The starting design is a 122-residue nanobody (VHH) that sits against two helical stretches of aldoketomutase from Povalibacter, using all three CDR loops and part of its framework.

Target sequence: MHLQYVSFNVPDVERSCDFYIGLLGMSRQGSIDLGNGITETLLGCESAVSAPGAGIILMHDANRDKPYERGNAFSRIIFNVPDIAGMIERLQAAGVRVVKPPTQVESQNLVYALVKDPDGFLVELLESRRR

Starting nanobody: QVQLQESGGGLVQAGGSLRLSCAKSGRPVSPSVMGWFRQAPGKEREFVAAILRYSGSTNYADSVKGRFTILRDKGMNTAYLQMNSLEPEDTAVYYCAAIVPEPGGGGPETFWGQGTQVTVSS

Co-folded model of the target and the binder:
Amino acid sequence: MHLQYVSFNVPDVERSCDFYIGLLGMSRQGSIDLGNGITETLLGCESAVSAPGAGIILMHDANRDKPYERGNAFSRIIFNVPDIAGMIERLQAAGVRVVKPPTQVESQNLVYALVKDPDGFLVELLESRRR
Amino acid sequence: QVQLQESGGGLVQAGGSLRLSCAKSGRPVSPSVMGWFRQAPGKEREFVAAILRYSGSTNYADSVKGRFTILRDKGMNTAYLQMNSLEPEDTAVYYCAAIVPEPGGGGPETFWGQGTQVTVSS
């Protein structure tokens, strides 16, 4: 058993793709039409031939015009990234809000940062020592 | 390999206009972001404008908002910077930048042009 997808609603799929595909480097794996104006856009990280990692589903309702309520129970999504300083620089150049700049964890050999996606979801970037 | 080539820089009087162009060549993969930065003498390079591939959203530095417009072609292989109401403070070397996906699903990489000089005389 492995985690396949985490799904959340977005008002603008292309805006989310700018962040998750364009800036973070996820791949579009496909889309599914569920009917009644509802679609799923499937995003994955590295498309390994044998076993793709966990992904994200962007849910979109074409009939909805009101903002979604993010709530306060969901904390964040965490991505392991190879060059956190370079990624934060690119994110800032694209107008992404940086909540926490790259910060060394004192007792561990890792660096983390916090940013917001286009809809205000918190995203953690984590740089591990080695892959 | 990806190469960016700027053009359209030059000398212009205050209040005038210039249009910079940036052409991407090399790998046939479309950039996810194209943008412009500038560096005045004795200052650090600063962000000017960016345009995003999927939404077409644009972002501008406060100092140029309302005067500069970033544009792109449909393939995202050429970006333009329309600069209106130029001021002497806009004098700088202008650099094109692009974020391009890596083949095989590697993380995106940033590429830079060589820069083009813009000089605004009063």

Residues are numbered sequentially along each chain, without an antibody scheme. The binder's Ser32 (CDR1) and residues 52 to 55 (CDR2) meet the target helix spanning Glu14 to Leu23, with hydrogen bonds converging on Asp18. Binder residues Phe37 and Phe47 (framework), Asn59 (CDR2) and Ile99 (CDR3) cover the second helix, around target Arg90 to Ala94, while Pro108 (CDR3) rests on target Leu23 and Gly25. All structures and binding effects described here are computed and would need to be checked by experiment.

Trial 1 puts histidine in place of the binder's Asn59 and glutamate in place of Thr110 in CDR3. The pair is predicted to impair binding severely. Asn59 normally hydrogen-bonds to the backbone of target Ala94, and Thr110 only grazes target Arg90. The variant cannot be placed reliably on the target, so loss of that hydrogen bond is only a possible cause.

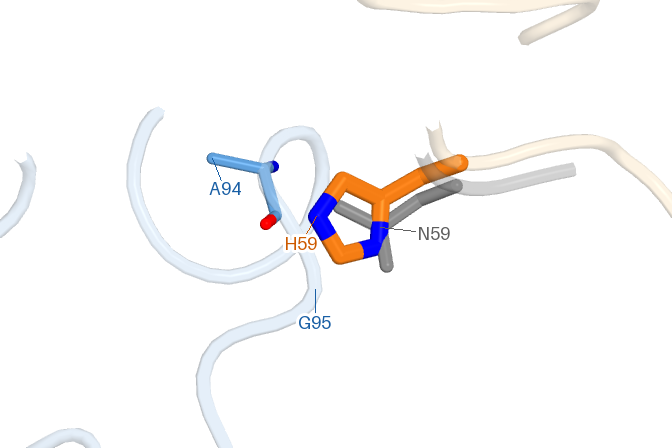
Histidine in place of Asn59 near target Ala94 and Gly95, with the old side chain gray, the new one orange and target residues blue. Only one of the repeated predictions is pictured each time, with dashes for its possible hydrogen bonds; the text follows the consensus of the predictions, so the two can differ.

Trial 2, again from the starting design, has histidine in place of Ser32 and valine in place of Pro108. It comes out ahead in the prediction and becomes the best design so far. His32 gives up serine's hydrogen bond to the target Gly22 backbone but lies against both Ile21 and Gly22, while Val108 meets target Arg90 instead of Leu23 and Gly25. Binder Gly107 gains a backbone-to-backbone hydrogen bond with target Gly25, and Asn59 now bonds to target Ala93. The benefit could stem from either substitution.

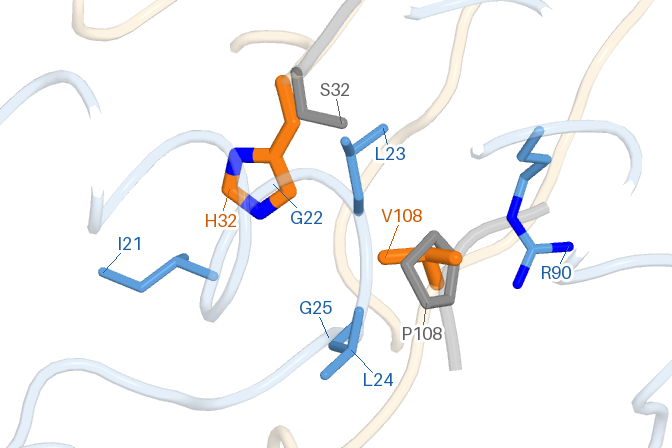
Valine in place of Pro108 and histidine in place of Ser32, with target Ile21 to Gly25 and Arg90.

In trial 3, alanine stands in place of both Ser55 and Gly107, and the predicted effect is strongly negative. No dependable bound arrangement emerges. Alanine lacks the hydroxyl that Ser55 offers to target Asp18, and at position 107 it may restrict the backbone shape that reaches target Gly25.

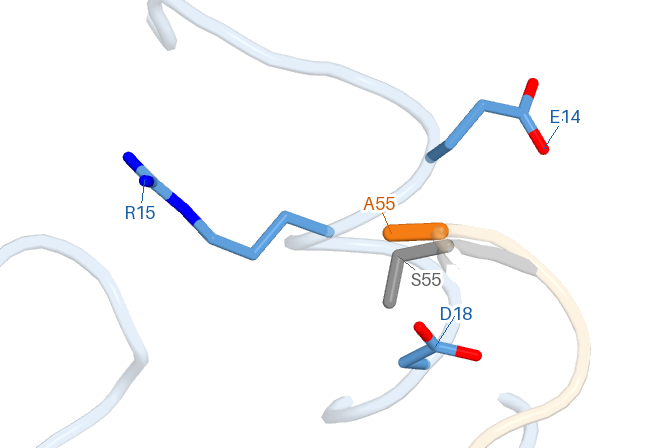
Alanine in place of Ser55, with target Glu14, Arg15 and Asp18.

Valine in place of Asn59 and alanine in place of Gly105 in CDR3 make up trial 4, which is expected to reduce affinity. Val59 still touches target Ala94, but its nonpolar side chain cannot reproduce the hydrogen bond to the Ala93 backbone, and contact with Gly95 disappears. Position 105 stays peripheral, while Val108 loses target Arg90. The missing amide is a plausible contributor.

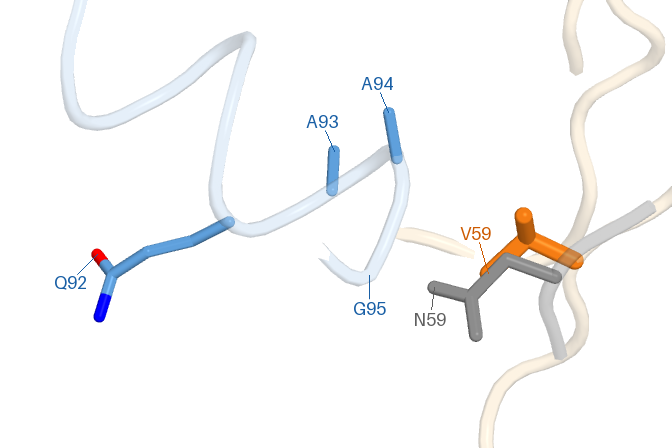
Valine in place of Asn59, with target Gln92 to Gly95.

Trial 5 introduces serine in place of Arg53 and alanine in place of Ile99. This variant comes out behind in the prediction. Position 53 only brushes target Asp18 with either side chain, whereas shortening Ile99 removes most of its contact with target Arg90. That loss probably outweighs a new contact between binder Leu52 and target Ala94.

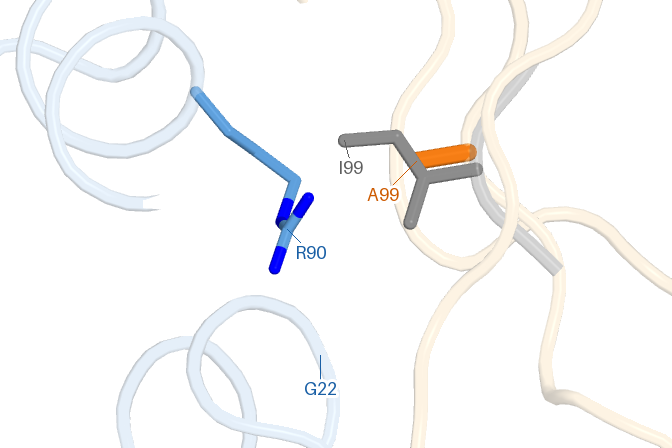
Alanine in place of Ile99, with target Gly22 and Arg90.

Trial 6 puts alanine in place of Val33 in CDR1 and proline back in place of Val108. Together they are predicted to improve binding, and both are carried forward. The nanobody shifts on the target, and Ala33 loses valine's faint contact with target Gly22 and Leu23. Pro108 now lies against target Gly25 and Arg90, hydrogen-bonding to the latter through its backbone. Phe37 regains target Ala93, Phe47 moves onto Ala94 and Gly95, and Asn59 bonds to Ala94 again, although His32 loses target Ile21. The smaller residue at 33 may permit this reseating, since proline sits differently in the starting design.

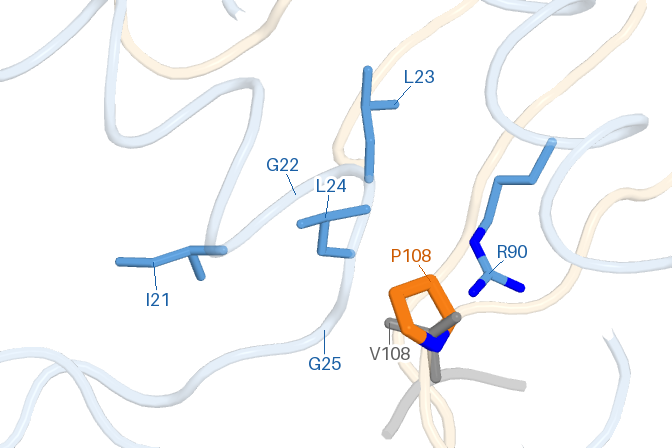
Proline in place of Val108, with target Ile21 to Gly25 and Arg90.

With glutamine in place of His32 and lysine in place of Ile99, trial 7 is expected to reduce affinity sharply. The original residues rest on target Gly22 and Arg90, respectively, and the variant has no trustworthy placement. Lysine would bring a positive charge beside Arg90, which may be unfavorable, though the glutamine could also contribute.

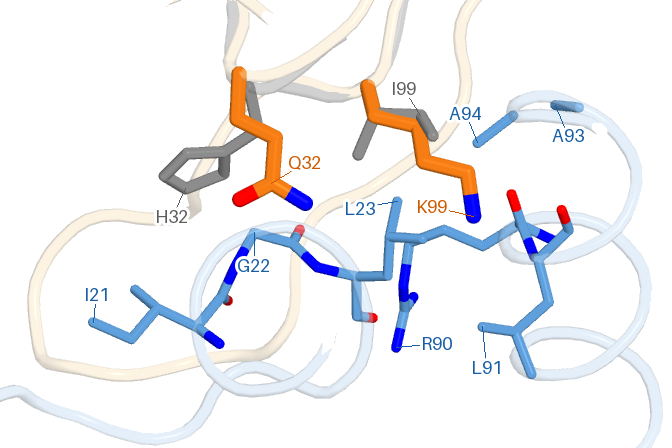
Lysine in place of Ile99 and glutamine in place of His32, overlaid on the earlier design's pose, with target Ile21 to Leu23, Arg90, Ala93 and Ala94.

Trial 8 tests methionine in place of Asn59 and threonine in place of Pro108, and it falls far behind in the prediction. Its position on the target is uncertain, leaving only the old contacts as a guide. Methionine lacks the amide that bonds to target Ala94, and threonine lacks the rigid ring that may hold CDR3 against target Gly25 and Arg90.

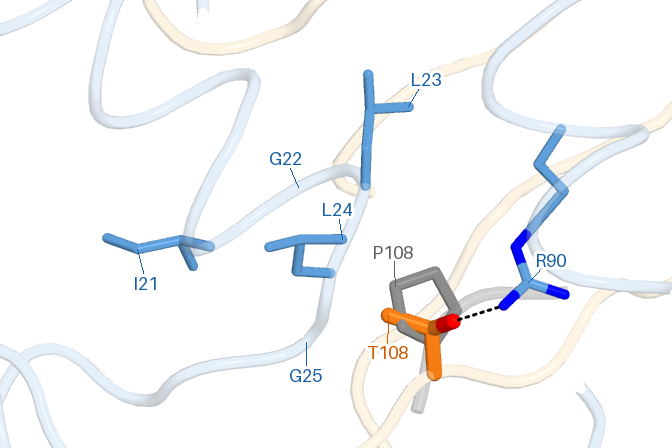
Threonine in place of Pro108, with target Ile21 to Gly25 and Arg90.

In trial 9, serine returns in place of His32 and arginine goes in place of Tyr54. The predicted effect is positive, making this the best design so far. Arg54 keeps tyrosine's contacts with target Glu14, Cys17, Asp18 and Ile21, including the backbone hydrogen bond to Asp18, and adds a salt bridge to Glu14. A long side chain with a positive tip appears well suited to this acidic helix face. Ser32 also recovers its hydrogen bond to target Gly22, so the credit cannot be divided. Elsewhere, Leu52 and Ile99 close onto target Leu23, and Ile99 reaches Ala93.

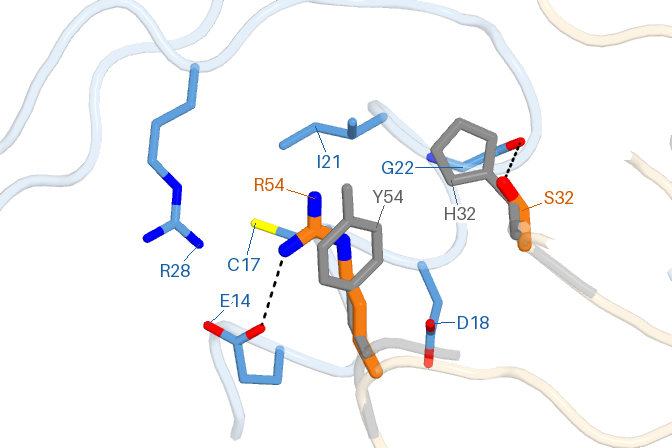
Arginine in place of Tyr54 and serine in place of His32, with target Glu14, Cys17, Asp18, Ile21 and Gly22.

Trial 10 has alanine in place of Gly35 in CDR1 and leucine in place of Thr110. Predicted binding is essentially unchanged, and neither is kept. Position 35 remains at the edge of target Ala93. Leu110 makes fuller contact with target Glu89 and Ala93 than threonine does, but Ile99 loses Ala93 and Ala94, so gain and loss may cancel.

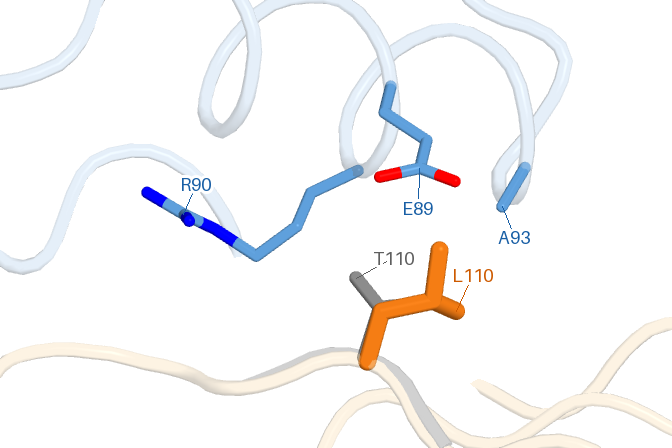
Leucine in place of Thr110, with target Glu89, Arg90 and Ala93.

Glutamate in place of Leu52 and aspartate in place of Gly56, both in CDR2, form trial 11. They are predicted to impair binding greatly, and no reliable complex is obtained. Leu52 ordinarily lies against target Asp18 and Leu23, with Gly56 just reaching Asp18. Two new carboxylates would likely be repelled by that aspartate, and leucine's hydrophobic contact would be sacrificed.

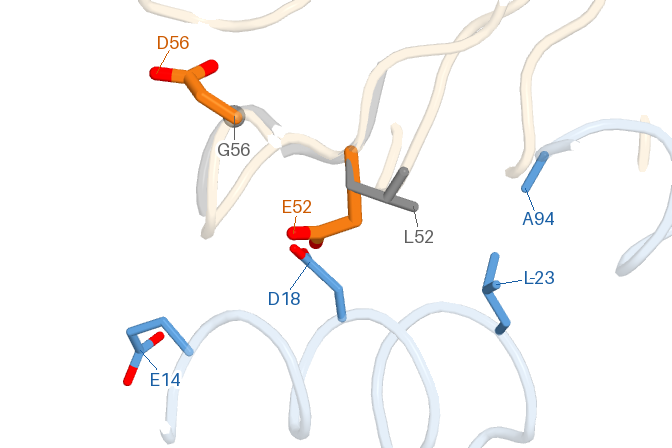
Glutamate in place of Leu52 and aspartate in place of Gly56, overlaid on the earlier design's pose, with target Glu14, Asp18, Leu23 and Ala94.

Trial 12 puts leucine in place of Ala33 and glycine in place of Arg53, with a strongly negative predicted effect. Leu33 makes firmer contact with target Ala94, and position 53 stays marginal. The losses appear nearby, as Leu52 leaves target Leu23 and Arg54 no longer packs against Glu14 and Ile21. Extra bulk at 33 or a looser backbone at 53 may displace CDR2.

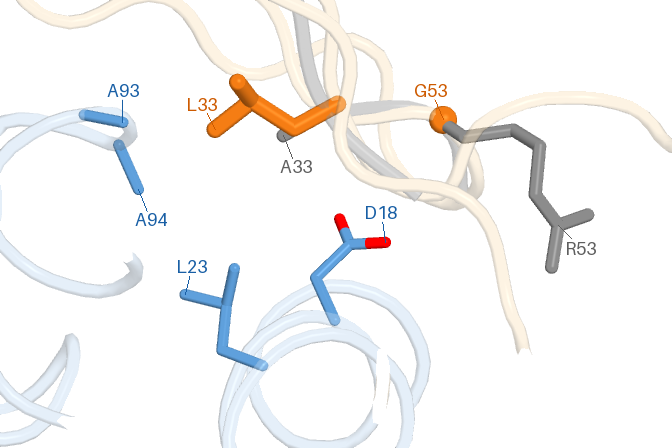
Leucine in place of Ala33 and glycine in place of Arg53, with target Asp18, Leu23, Ala93 and Ala94.

Trial 13 combines glycine in place of Ser32 with tyrosine in place of Ile99. Affinity is expected to drop markedly. Gly32 loses the hydrogen bond to target Gly22. Tyr99 forms new ones with target Arg90 and the Leu23 backbone, but gives up isoleucine's contacts with Ala93 and Ala94. The nanobody shifts, separating Phe47 from target Gly95, Ala50 from Ala94 and Ser55 from Arg15. The added hydrogen bonds apparently do not compensate.

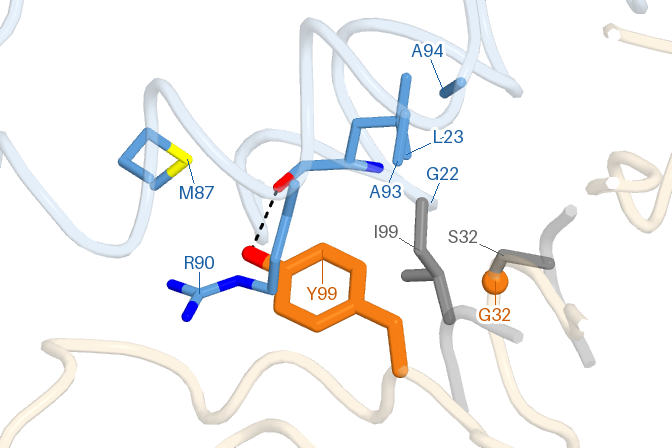
Tyrosine in place of Ile99 and glycine in place of Ser32, with target Gly22, Leu23, Arg90, Ala93 and Ala94.

With phenylalanine in place of Arg54 and aspartate in place of Pro108, trial 14 comes out far behind in the prediction. Phe54 covers the same target residues as arginine but cannot form the salt bridge to Glu14. Asp108 retains target Arg90 without gaining a salt bridge, and loses Gly25. Leu52 and Ile99 both withdraw from target Leu23. These losses seem to exceed the value of a regained backbone hydrogen bond from Arg53 to target Asp18.

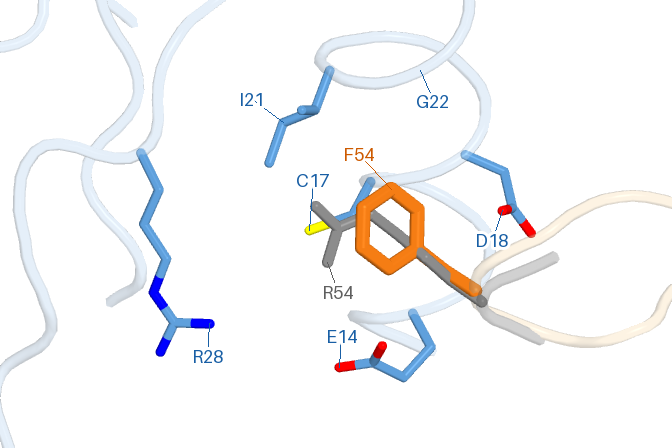
Phenylalanine in place of Arg54, with target Glu14, Cys17, Asp18 and Ile21.

Trial 15 uses serine in place of Asn59 and phenylalanine in place of Ile99, and is predicted to impair binding substantially. Ser59 appears too short to keep the hydrogen bond to target Ala94. Phe99 touches only target Ala93, where isoleucine also spans Leu23, Arg90 and Ala94, suggesting that a flat ring fits poorly. Leu52, Arg54 and Pro108 also lose target Leu23, Ile21 and Gly25, respectively.

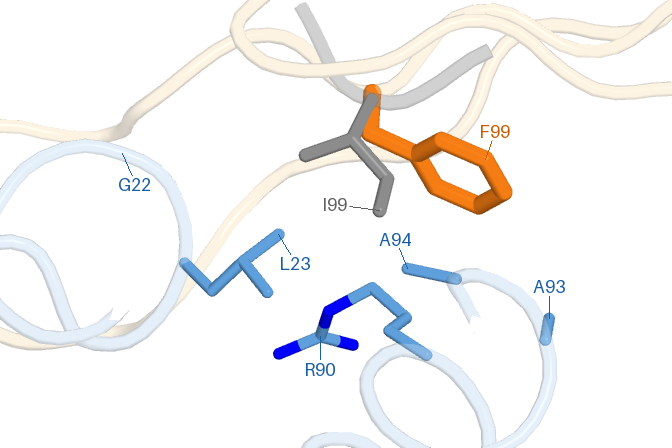
Phenylalanine in place of Ile99, with target Gly22, Leu23, Arg90, Ala93 and Ala94.

In trial 16, valine stands in place of both Gly56 and Pro108. The expected loss of affinity is large. Val56 only skims target Asp18, as glycine does. Val108 keeps target Arg90 but loses Gly25, and Ile99 slips off target Ala93 and Ala94. Because Val108 accompanies a predicted gain in trial 2, the penalty may reflect either the altered seating since then or a need for glycine's flexibility at 56.

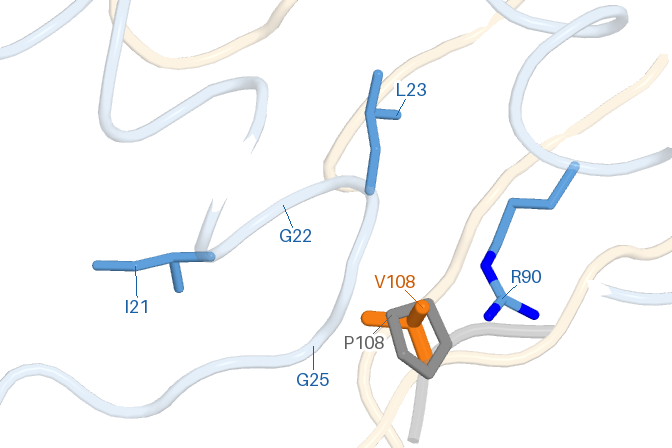
Valine in place of Pro108, with target Ile21 to Leu23, Gly25 and Arg90.

The best design overall is that of trial 9, which comes out far ahead of the starting nanobody in the prediction and has a confidently modelled interface. Positions 32 and 108 have reverted, leaving only alanine in place of Val33 and arginine in place of Tyr54.

Final nanobody: QVQLQESGGGLVQAGGSLRLSCAKSGRPVSPSAMGWFRQAPGKEREFVAAILRRSGSTNYADSVKGRFTILRDKGMNTAYLQMNSLEPEDTAVYYCAAIVPEPGGGGPETFWGQGTQVTVSS

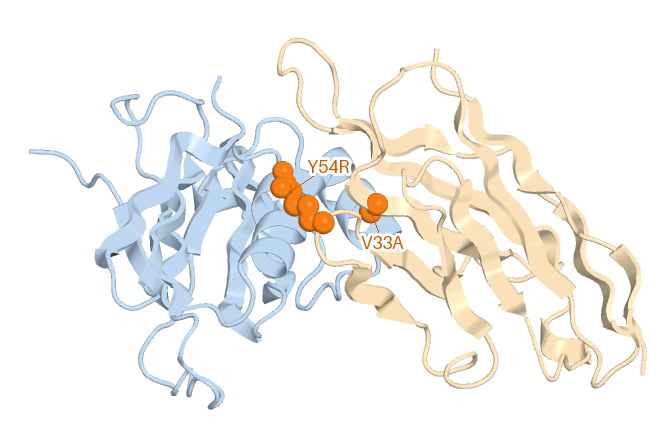
The final complex, with the target pale blue, the binder pale orange and the side chains that differ from the start as orange spheres.

The predictions favor a binder that holds both target helices at once, although paired substitutions make each positional preference an inference. On the acidic helix, they favor a long, positive Arg54 reaching target Glu14, and small hydroxyl side chains at 55 and 32 bonding to target Asp18 and Gly22. Aliphatic Leu52 and Ile99 share target Leu23, with Ile99 bridging to the second helix. There, Phe37, Phe47 and Ala50 cover the patch around target Ala93 and Ala94, and the Asn59 amide bonds to its backbone. A small residue at 33, together with Pro108 against target Gly25 and Arg90, suits this seating. The predictions disfavor variants that bring acidic residues near target Asp18, replace Asn59, Ser55 or Gly56, or put a tiny, charged or aromatic side chain at 99.